Nanobody design against a Tsukamurella PemK/MazF family toxin

The target is a type II toxin-antitoxin system PemK/MazF family toxin from Tsukamurella.

Target sequence: MKRGEIWTGAGSGRASKPRPVVILQSDYFDATEAVTVCFLTSSERAMPLLRVPVPASPENGLSQDSWAMIDAVTTLKRANLRERVGVLEREHLITIGQRIPMFLGLAE

Starting nanobody, numbered sequentially along the chain: QVQLVESGGGLVQAGGSLRLSCAASGSISDLYRLGWYRQAPGKQRELVAVIDNKGRTFYADSVEGRSTISSDNAKNTVYLQLSSLKPEDTAVYYCNARRAGSDGDDGHYSYWGQGTQVTVSS

Modelled complex:
């Protein structure tokens, strides 16, 4: 599990759907029980700073064009991320990395 | 439900070639991506090659230039041709299929075969 990979983020094991997440956490911190991620959605919204478009591709493995949700950064247990969907293209990962500090107020 | 059956594994000498087949059956109309993963002993399962429902392909760097993924839609079968095989290609090879969620569902659902052993001798 490495930064930029897209994994299925299982919530609870019951009615939860295997939603895709992007691994944001640096590979330097790869021994933590939980990992920092953001969710991907196929639901288009007109939120240009909070939605980073990610067109579906065989490399990223998404079923349809999606958006990374800058406002949906969370931590999940590594054990609950069961399957790698694909790898996010570098240009999109760079864009996400620029937006998150802005969202968190770290870029002032 | 989706069932996937791999075939074509076996023992091959280094420099040889192998063709793996994966036949899909069941509720296969909503599958958008088929492919091959492999797992060597003591290693994580890794992507080898995938093909989507638009015919686009992606190959792992470790097999690029030495592998070809293709599909036969009439037989609901995906093939992986491996050539110039190396001992590090020794692994269990798994067929994978992905289904998208229904309307309003961002889910990504996978189905896996039981795997076929490929062993490359030096």
């Amino acid at each position: 599990m490495k930064r930029g990979e897209i994994w299925t983020g299982a919530g609870s094991g019951r009615a939860s759907k295997p939603r895709p997440v992007v691994i944001l956490q640096s590979d330097y911190f790869d021994a933590t029980e939980a990992v920092t991620v953001c969710f991907l959605t196929s639901s288009e919204r007109a939120m240009p700073l909070l939605r980073v478009p990610v067109p579906a591709s065989p490399e990223n493995g998404l079923s349809q064009d999606s958006w990374a949700m800058i406002d949906a950064v969370t931590t999940l247990k590594r054990a609950n991320l069961r399957e790698r969907v694909g790898v996010l293209e570098r240009e999109h990962l760079i864009t996400i990395g620029q937006r998150i500090p802005m969202f968190l107020g770290l870029a002032e | 439900q989706v069932q996937l059956v791999e075939s074509g594994g076996g023992l091959v000498q280094a420099g040889g070639s192998l063709r793996l087949s994966c036949a899909a059956s069941g509720s296969i109309s909503d599958l958008y991506r088929l492919g091959w993963y492999r797992q060597a002993p003591g290693k994580q399962r890794e992507l080898v090659a995938v093909i989507d429902n638009k015919g686009r392909t992606f190959y792992a760097d470790s097999v690029e230039g030495r592998s070809t993924i293709s599909s036969d839609n009439a037989k609901n079968t995906v093939y992986l041709q491996l050539s110039s095989l190396k001992p590090e290609d020794t692994a269990v090879y798994y067929c994978n299929a992905r289904r998208a969620g229904s309307d309003g569902d961002d889910g990504h659902y996978s189905y896996w075969g039981q795997g076929t052993q490929v062993t490359v001798s030096s």

Every structure and every effect on binding described here is predicted by computation, not measured.

Trial 1. What happens when the binder takes Arg56→Phe in CDR2 and Ala100→Leu in CDR3? Result: The variant ranks far worse than the starting design. Arg56 originally hydrogen-bonds to the backbone of target Ala56 and rests against target Pro58, while Ala100 only grazes target Ser63. The variant cannot be placed reliably, so its contacts are unknown. Phenylalanine has no side-chain donor for that bond, but the larger leucine could also be responsible.

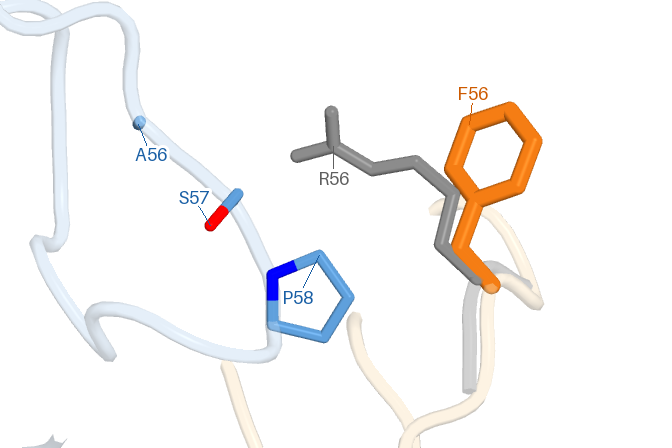
Arg56→Phe, laid onto the earlier design's pose near target Ala56, Ser57 and Pro58, with the old side chain gray, the new one orange and target residues blue. Each close-up shows one of several predicted models, with close polar atoms joined by dashes; the discussion ignores those that don't recur across predictions.

Trial 2. How does the binder fare with Arg33→Ile in CDR1 and Arg56→Ile in CDR2? Result: The pair is predicted to weaken binding. Arg33 lies against target Gly61 and hydrogen-bonds to the backbone of target Val85, whereas Ile33 only brushes Pro58 and Gly61. Ile56 still meets Pro58 but has no bond to Ala56. Elsewhere, binder Asp52 reaches Pro58 and binder Asp105 leaves target Lys17. Either lost hydrogen bond could matter.

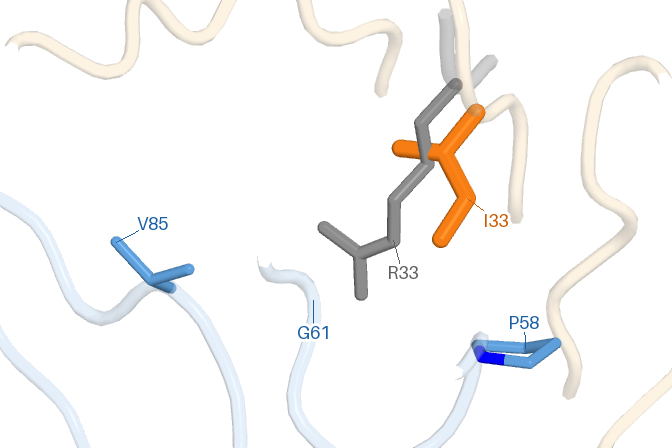
Arg33→Ile with target Pro58, Gly61 and Val85.

Trial 3. What does Arg56→Ile do to the binder on its own? Result: It ranks worse than the starting design. Isoleucine preserves the contact with target Pro58 and gives up the hydrogen bond to the Ala56 backbone. This suggests that a nonpolar surface is not enough here, and that arginine's long reach and polar tip are useful.

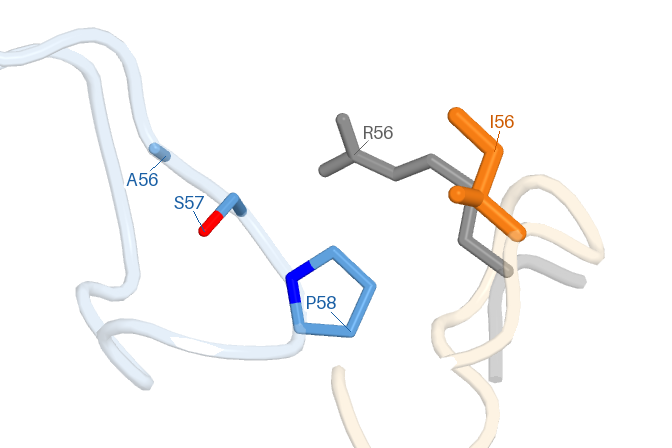
Arg56→Ile with target Ala56, Ser57 and Pro58.

Trial 4. What is the effect of the binder replacements Phe58→Pro in CDR2 and Tyr109→Arg in CDR3? Result: Together they are predicted to destabilize the complex greatly. Binder Phe58 normally covers target Pro58 and Glu59, and Tyr109 leans on target Lys17 and Pro18. No dependable binding arrangement emerges for the variant. Proline may distort the binder's backbone, and arginine may be repelled by Lys17, but this trial cannot separate the two.

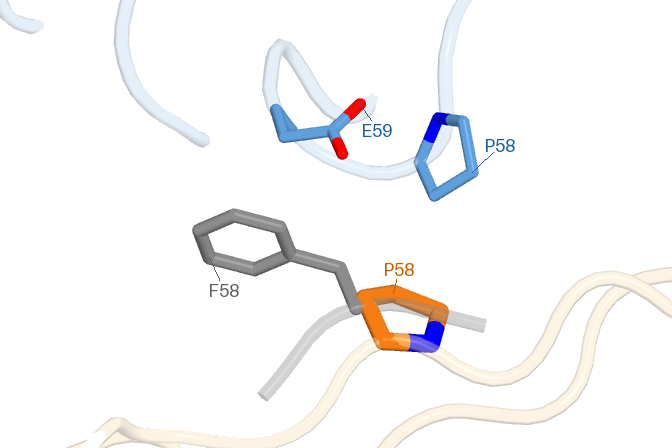
Phe58→Pro with target Pro58 and Glu59.

Trial 5. How do Tyr32→His in the binder's CDR1 and Asp105→Glu in its CDR3 compare with the starting design? Result: They are predicted to be strongly deleterious. Tyr32 hydrogen-bonds to the backbone of target Gly61 and lies along Leu62 and Ser63, while Asp105 touches target Lys17. The variant's position on the target is uncertain. Histidine's shorter reach is a plausible cause, although the longer acidic side chain may contribute.

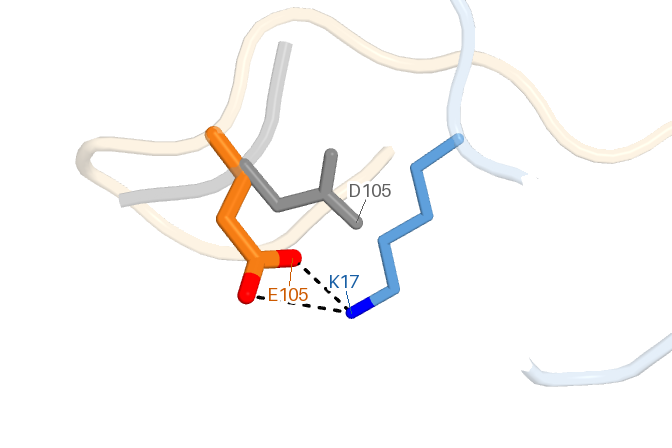
Asp105→Glu with target Lys17.

Trial 6. What follows from Phe58→Ala together with Asp105→Trp in the binder? Result: This combination ranks worse. Ala58 remains against target Pro58 and Glu59, though a methyl group offers much less surface than a ring. Trp105 keeps the contact with target Lys17 and extends to Arg19, but removes a negative charge near these basic residues. The cost could come from either replacement.

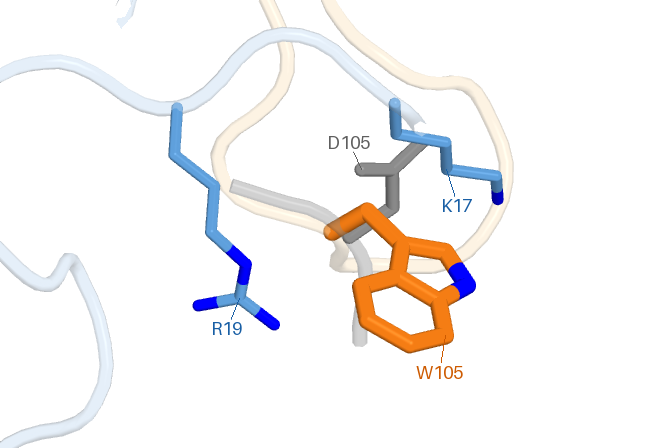
Asp105→Trp with target Lys17 and Arg19.

Trial 7. What does Gly107→Tyr in the binder's CDR3 change? Result: It is predicted to be neutral, and the starting design is kept. Glycine scarcely meets target Lys17 and Pro18, whereas tyrosine settles against both and against Arg19. Binder Asp105 meanwhile loses touch with Lys17. There appears to be room for a ring here, but the added contact brings no net gain.

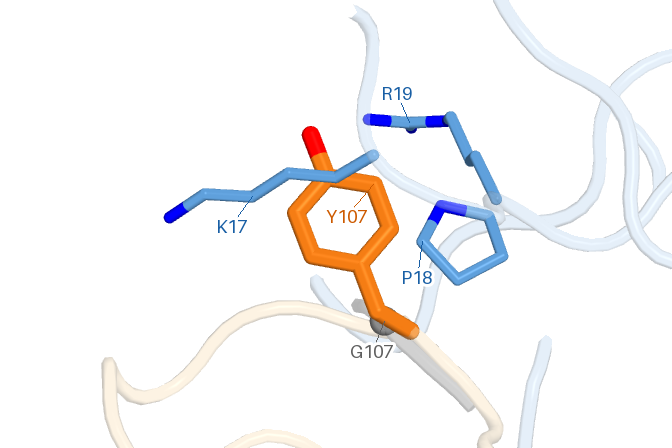
Gly107→Tyr with target Lys17, Pro18 and Arg19.

Trial 8. What happens with His108→Ser in the binder's CDR3? Result: The replacement is predicted to strengthen binding, and this variant becomes the best design so far. His108 forms a main-chain hydrogen bond with target Pro18, touches Pro20 and Leu62, and bonds to the side chain and backbone of Ser63. Ser108 makes no persistent target contact, and binder Arg98 also loses its bonds to the backbone of target Arg84 and Val85. These losses do not explain the gain. One possibility is that a small residue lets the loop sit with less strain.

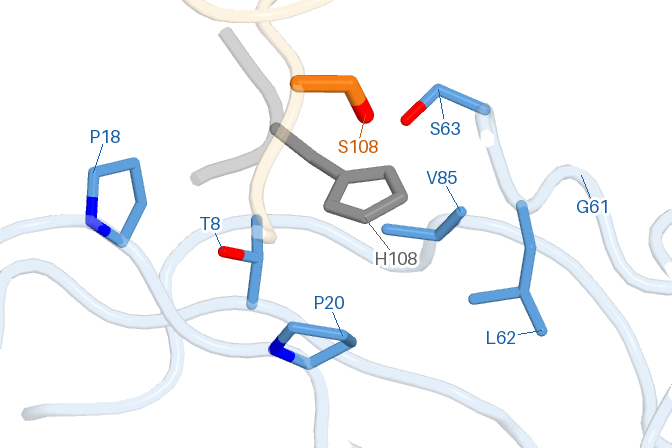
His108→Ser with target residues including Pro18, Pro20, Leu62 and Ser63.

Trial 9. With Ser108 carried forward, how does the binder respond to Tyr32→Asp? Result: A large weakening of binding is predicted. Tyr32 spreads across target Gly61, Leu62 and Ser63 and hydrogen-bonds to the Gly61 backbone. With aspartate, the binder has no reliable placement. The tyrosine probably anchors this target loop in a way that a short, charged side chain cannot, which would also fit the histidine variant in trial 5.

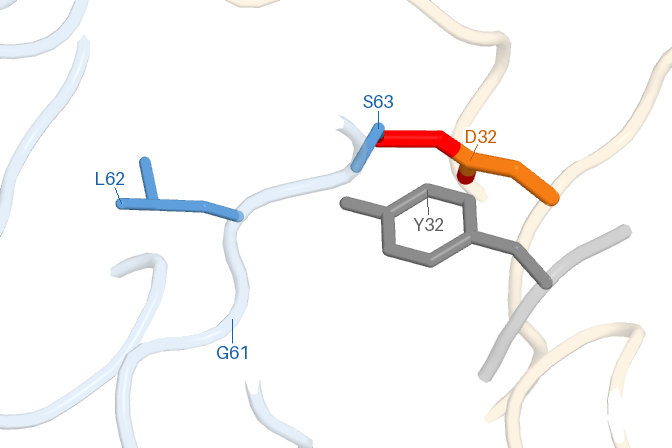
Tyr32→Asp with target Gly61, Leu62 and Ser63.

Trial 10. What is the outcome of Arg56→His in the binder? Result: It ranks far below the best design so far. Like isoleucine, histidine stays against target Pro58 but makes no bond to the Ala56 backbone. Histidine can donate hydrogen bonds, so the likely requirement is a donor with arginine's length, and perhaps its charge too.

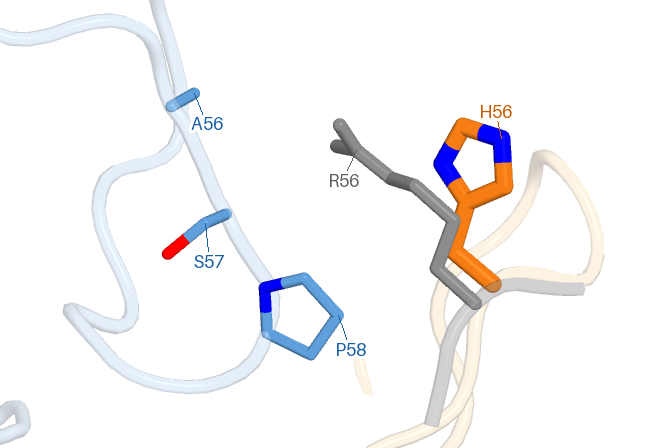
Arg56→His with target Ala56, Ser57 and Pro58.

Trial 11. How does the binder do with Arg33→Thr in CDR1 and Thr57→Val in CDR2? Result: The pair is predicted to be harmless but no better, and is not kept. In the best design so far, Arg33 bonds to the backbone of target Pro58 and Val85 and touches Gly61. Thr33 has no lasting contact, and position 57 only skims Pro58 with either side chain. Binder Arg98 regains its bonds to the backbone of Arg84 and Val85, which may compensate and make Arg33 dispensable.

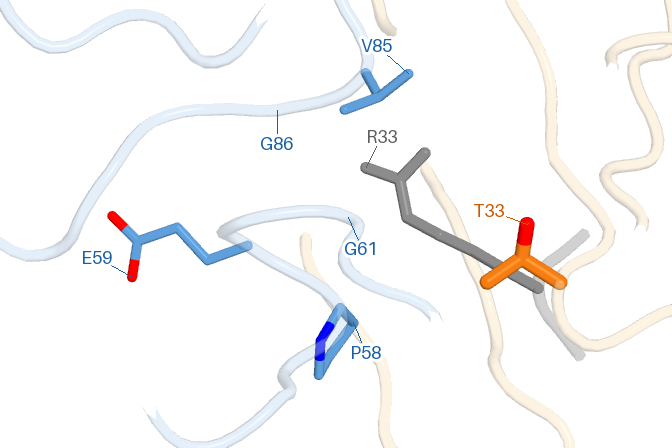
Arg33→Thr with target residues including Pro58, Gly61 and Val85.

Trial 12. What comes of Asp106→Leu and Tyr109→Phe, both in the binder's CDR3? Result: They are predicted to stabilize the complex, and both join Ser108 in the best design so far. Asp106 touches target Thr41 and hydrogen-bonds to Ser42. Leu106 instead nestles among target Pro20, Leu40, Thr41, Ser42 and Gln64, while Phe109 gives up tyrosine's contact with Pro18. Binder Gly104 gains a backbone bond to Ser42, and binder Gly107 loses one to Pro18. Leucine covering a partly nonpolar patch is a plausible source of the gain, but neither replacement is tested alone.

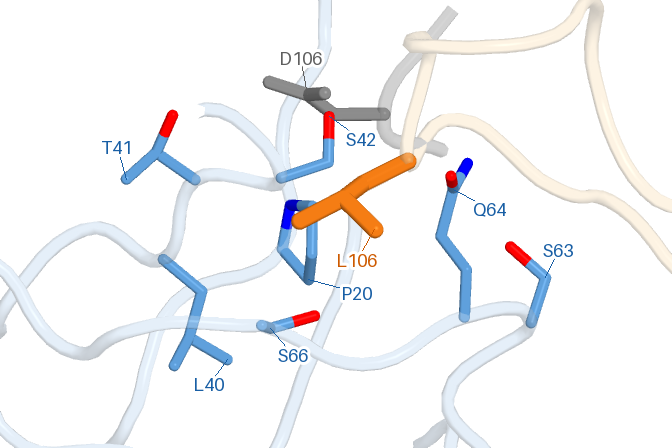
Asp106→Leu with target residues including Pro20, Leu40, Thr41, Ser42 and Gln64.

Trial 13. What do Arg56→Tyr and Phe58→Gln do in the binder's CDR2? Result: The prediction is that they are very harmful. Arg56 supplies the bond to target Ala56, and both original side chains lie against target Pro58, with Phe58 also reaching Glu59. The variant yields no trustworthy arrangement on the target. Changing both probably loosens the hold on this loop, though the share of each is unknown.

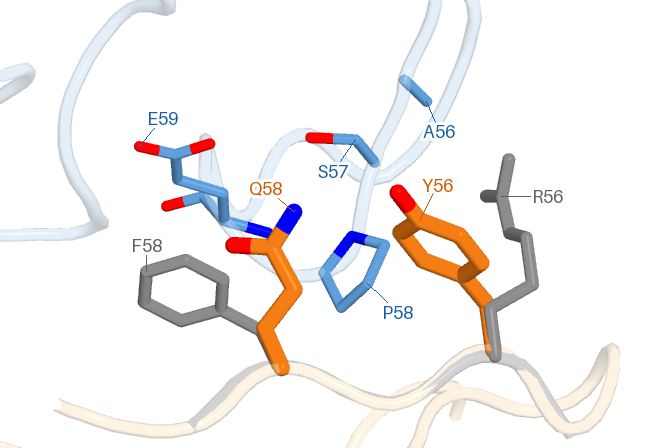
Arg56→Tyr and Phe58→Gln, laid onto the earlier design's pose near target Ala56, Ser57, Pro58 and Glu59.

Trial 14. How does Phe58→Ile alone affect the binder? Result: The design ranks far worse. Ile58 still touches target Pro58 and Glu59, but binder Val50 loses contact with Pro58, and binder Leu106 picks up target Ser66. These small shifts hardly account for so large a drop. Flat aromatic rings stack well against proline, so shape may matter more than nonpolar character, consistent with the variants carrying proline, alanine or glutamine here.

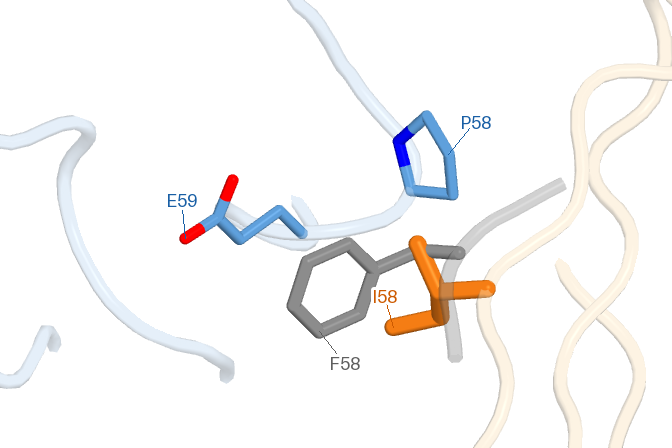
Phe58→Ile with target Pro58 and Glu59.

Trial 15. What happens when Tyr32→Trp is combined with Arg33→Thr in the binder's CDR1? Result: Binding is predicted to weaken sharply. Beforehand, Tyr32 bonds to the backbone of target Gly61 and lies along Leu62 and Ser63, while Arg33 bonds to the backbone of Pro58 and touches Gly61. The variant's contacts cannot be assigned with confidence. Thr33 is tolerated in trial 11, in a different background, so tryptophan is the likelier cause. Position 32 seems to need tyrosine's particular shape and hydroxyl.

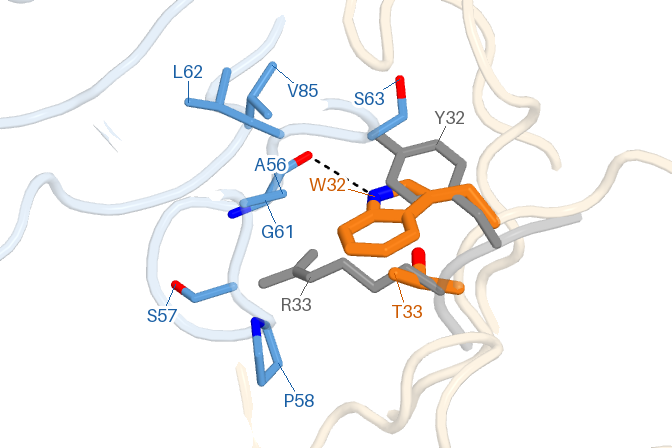
Tyr32→Trp and Arg33→Thr with target residues including Pro58, Gly61, Leu62 and Ser63.

Trial 16. What is the effect of Leu31→Phe with Arg33→Leu in the binder's CDR1? Result: The pair is predicted to be beneficial, and both are kept. Position 31 has no sustained target contact before or after. Leu33 trades arginine's backbone bond to target Pro58 and contact with Gly61 for nonpolar contact with Pro58. In CDR3, Asp105 gains a salt bridge to target Arg19 and touches and hydrogen-bonds to Thr41, while backbone bonds from binder Gly104 to Ser42 and from Asp105 to Gln64 disappear. The gain may reflect better coverage of the proline, the CDR3 shift or both, and neither replacement can be credited alone.

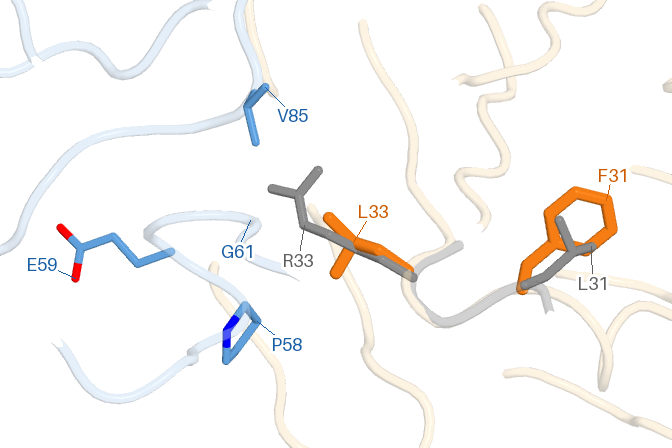
Leu31→Phe and Arg33→Leu with target Pro58, Glu59, Gly61 and Val85.

The best design overall comes from trial 16 and carries Leu31→Phe, Arg33→Leu, Asp106→Leu, His108→Ser and Tyr109→Phe. It ranks far better than the starting design, and its interface is predicted with confidence.

Final sequence: QVQLVESGGGLVQAGGSLRLSCAASGSISDFYLLGWYRQAPGKQRELVAVIDNKGRTFYADSVEGRSTISSDNAKNTVYLQLSSLKPEDTAVYYCNARRAGSDGDLGSFSYWGQGTQVTVSS

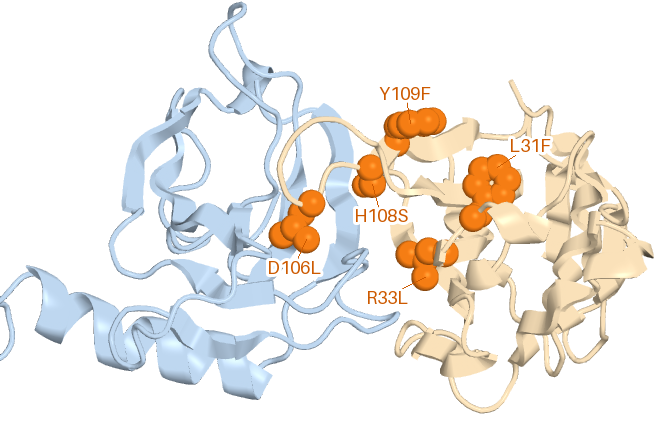
The whole final complex, with the target pale blue, the binder pale orange and the side chains that differ from the start shown as orange spheres.

For this target, the predictions favor a close fit around the loop from Ala56 to Ser63. On the binder, that means tyrosine at 32 to bond to the Gly61 backbone, arginine at 56 to reach the Ala56 backbone, and phenylalanine at 58 over target Pro58 and Glu59. Nonpolar Leu33 and Val50 add further cover for the proline.

In CDR3, the favored design has a small residue at 108, leucine at 106 against target Pro20, Leu40 and their neighbors, and an acidic Asp105 facing target Arg19, Thr41 and Ser42. Binder Arg98 forms a salt bridge with target Glu83 and touches Val85, and binder Ser110 hydrogen-bonds to Glu83, although neither position is varied in these trials.

The predictions argue against replacing binder Tyr32, Arg56 or Phe58, even with similar side chains, since every variant that does so ranks lower. They also caution against pursuing contacts for their own sake: tyrosine at 107 adds contact without benefit, while serine at 108 gives up contacts and ranks better.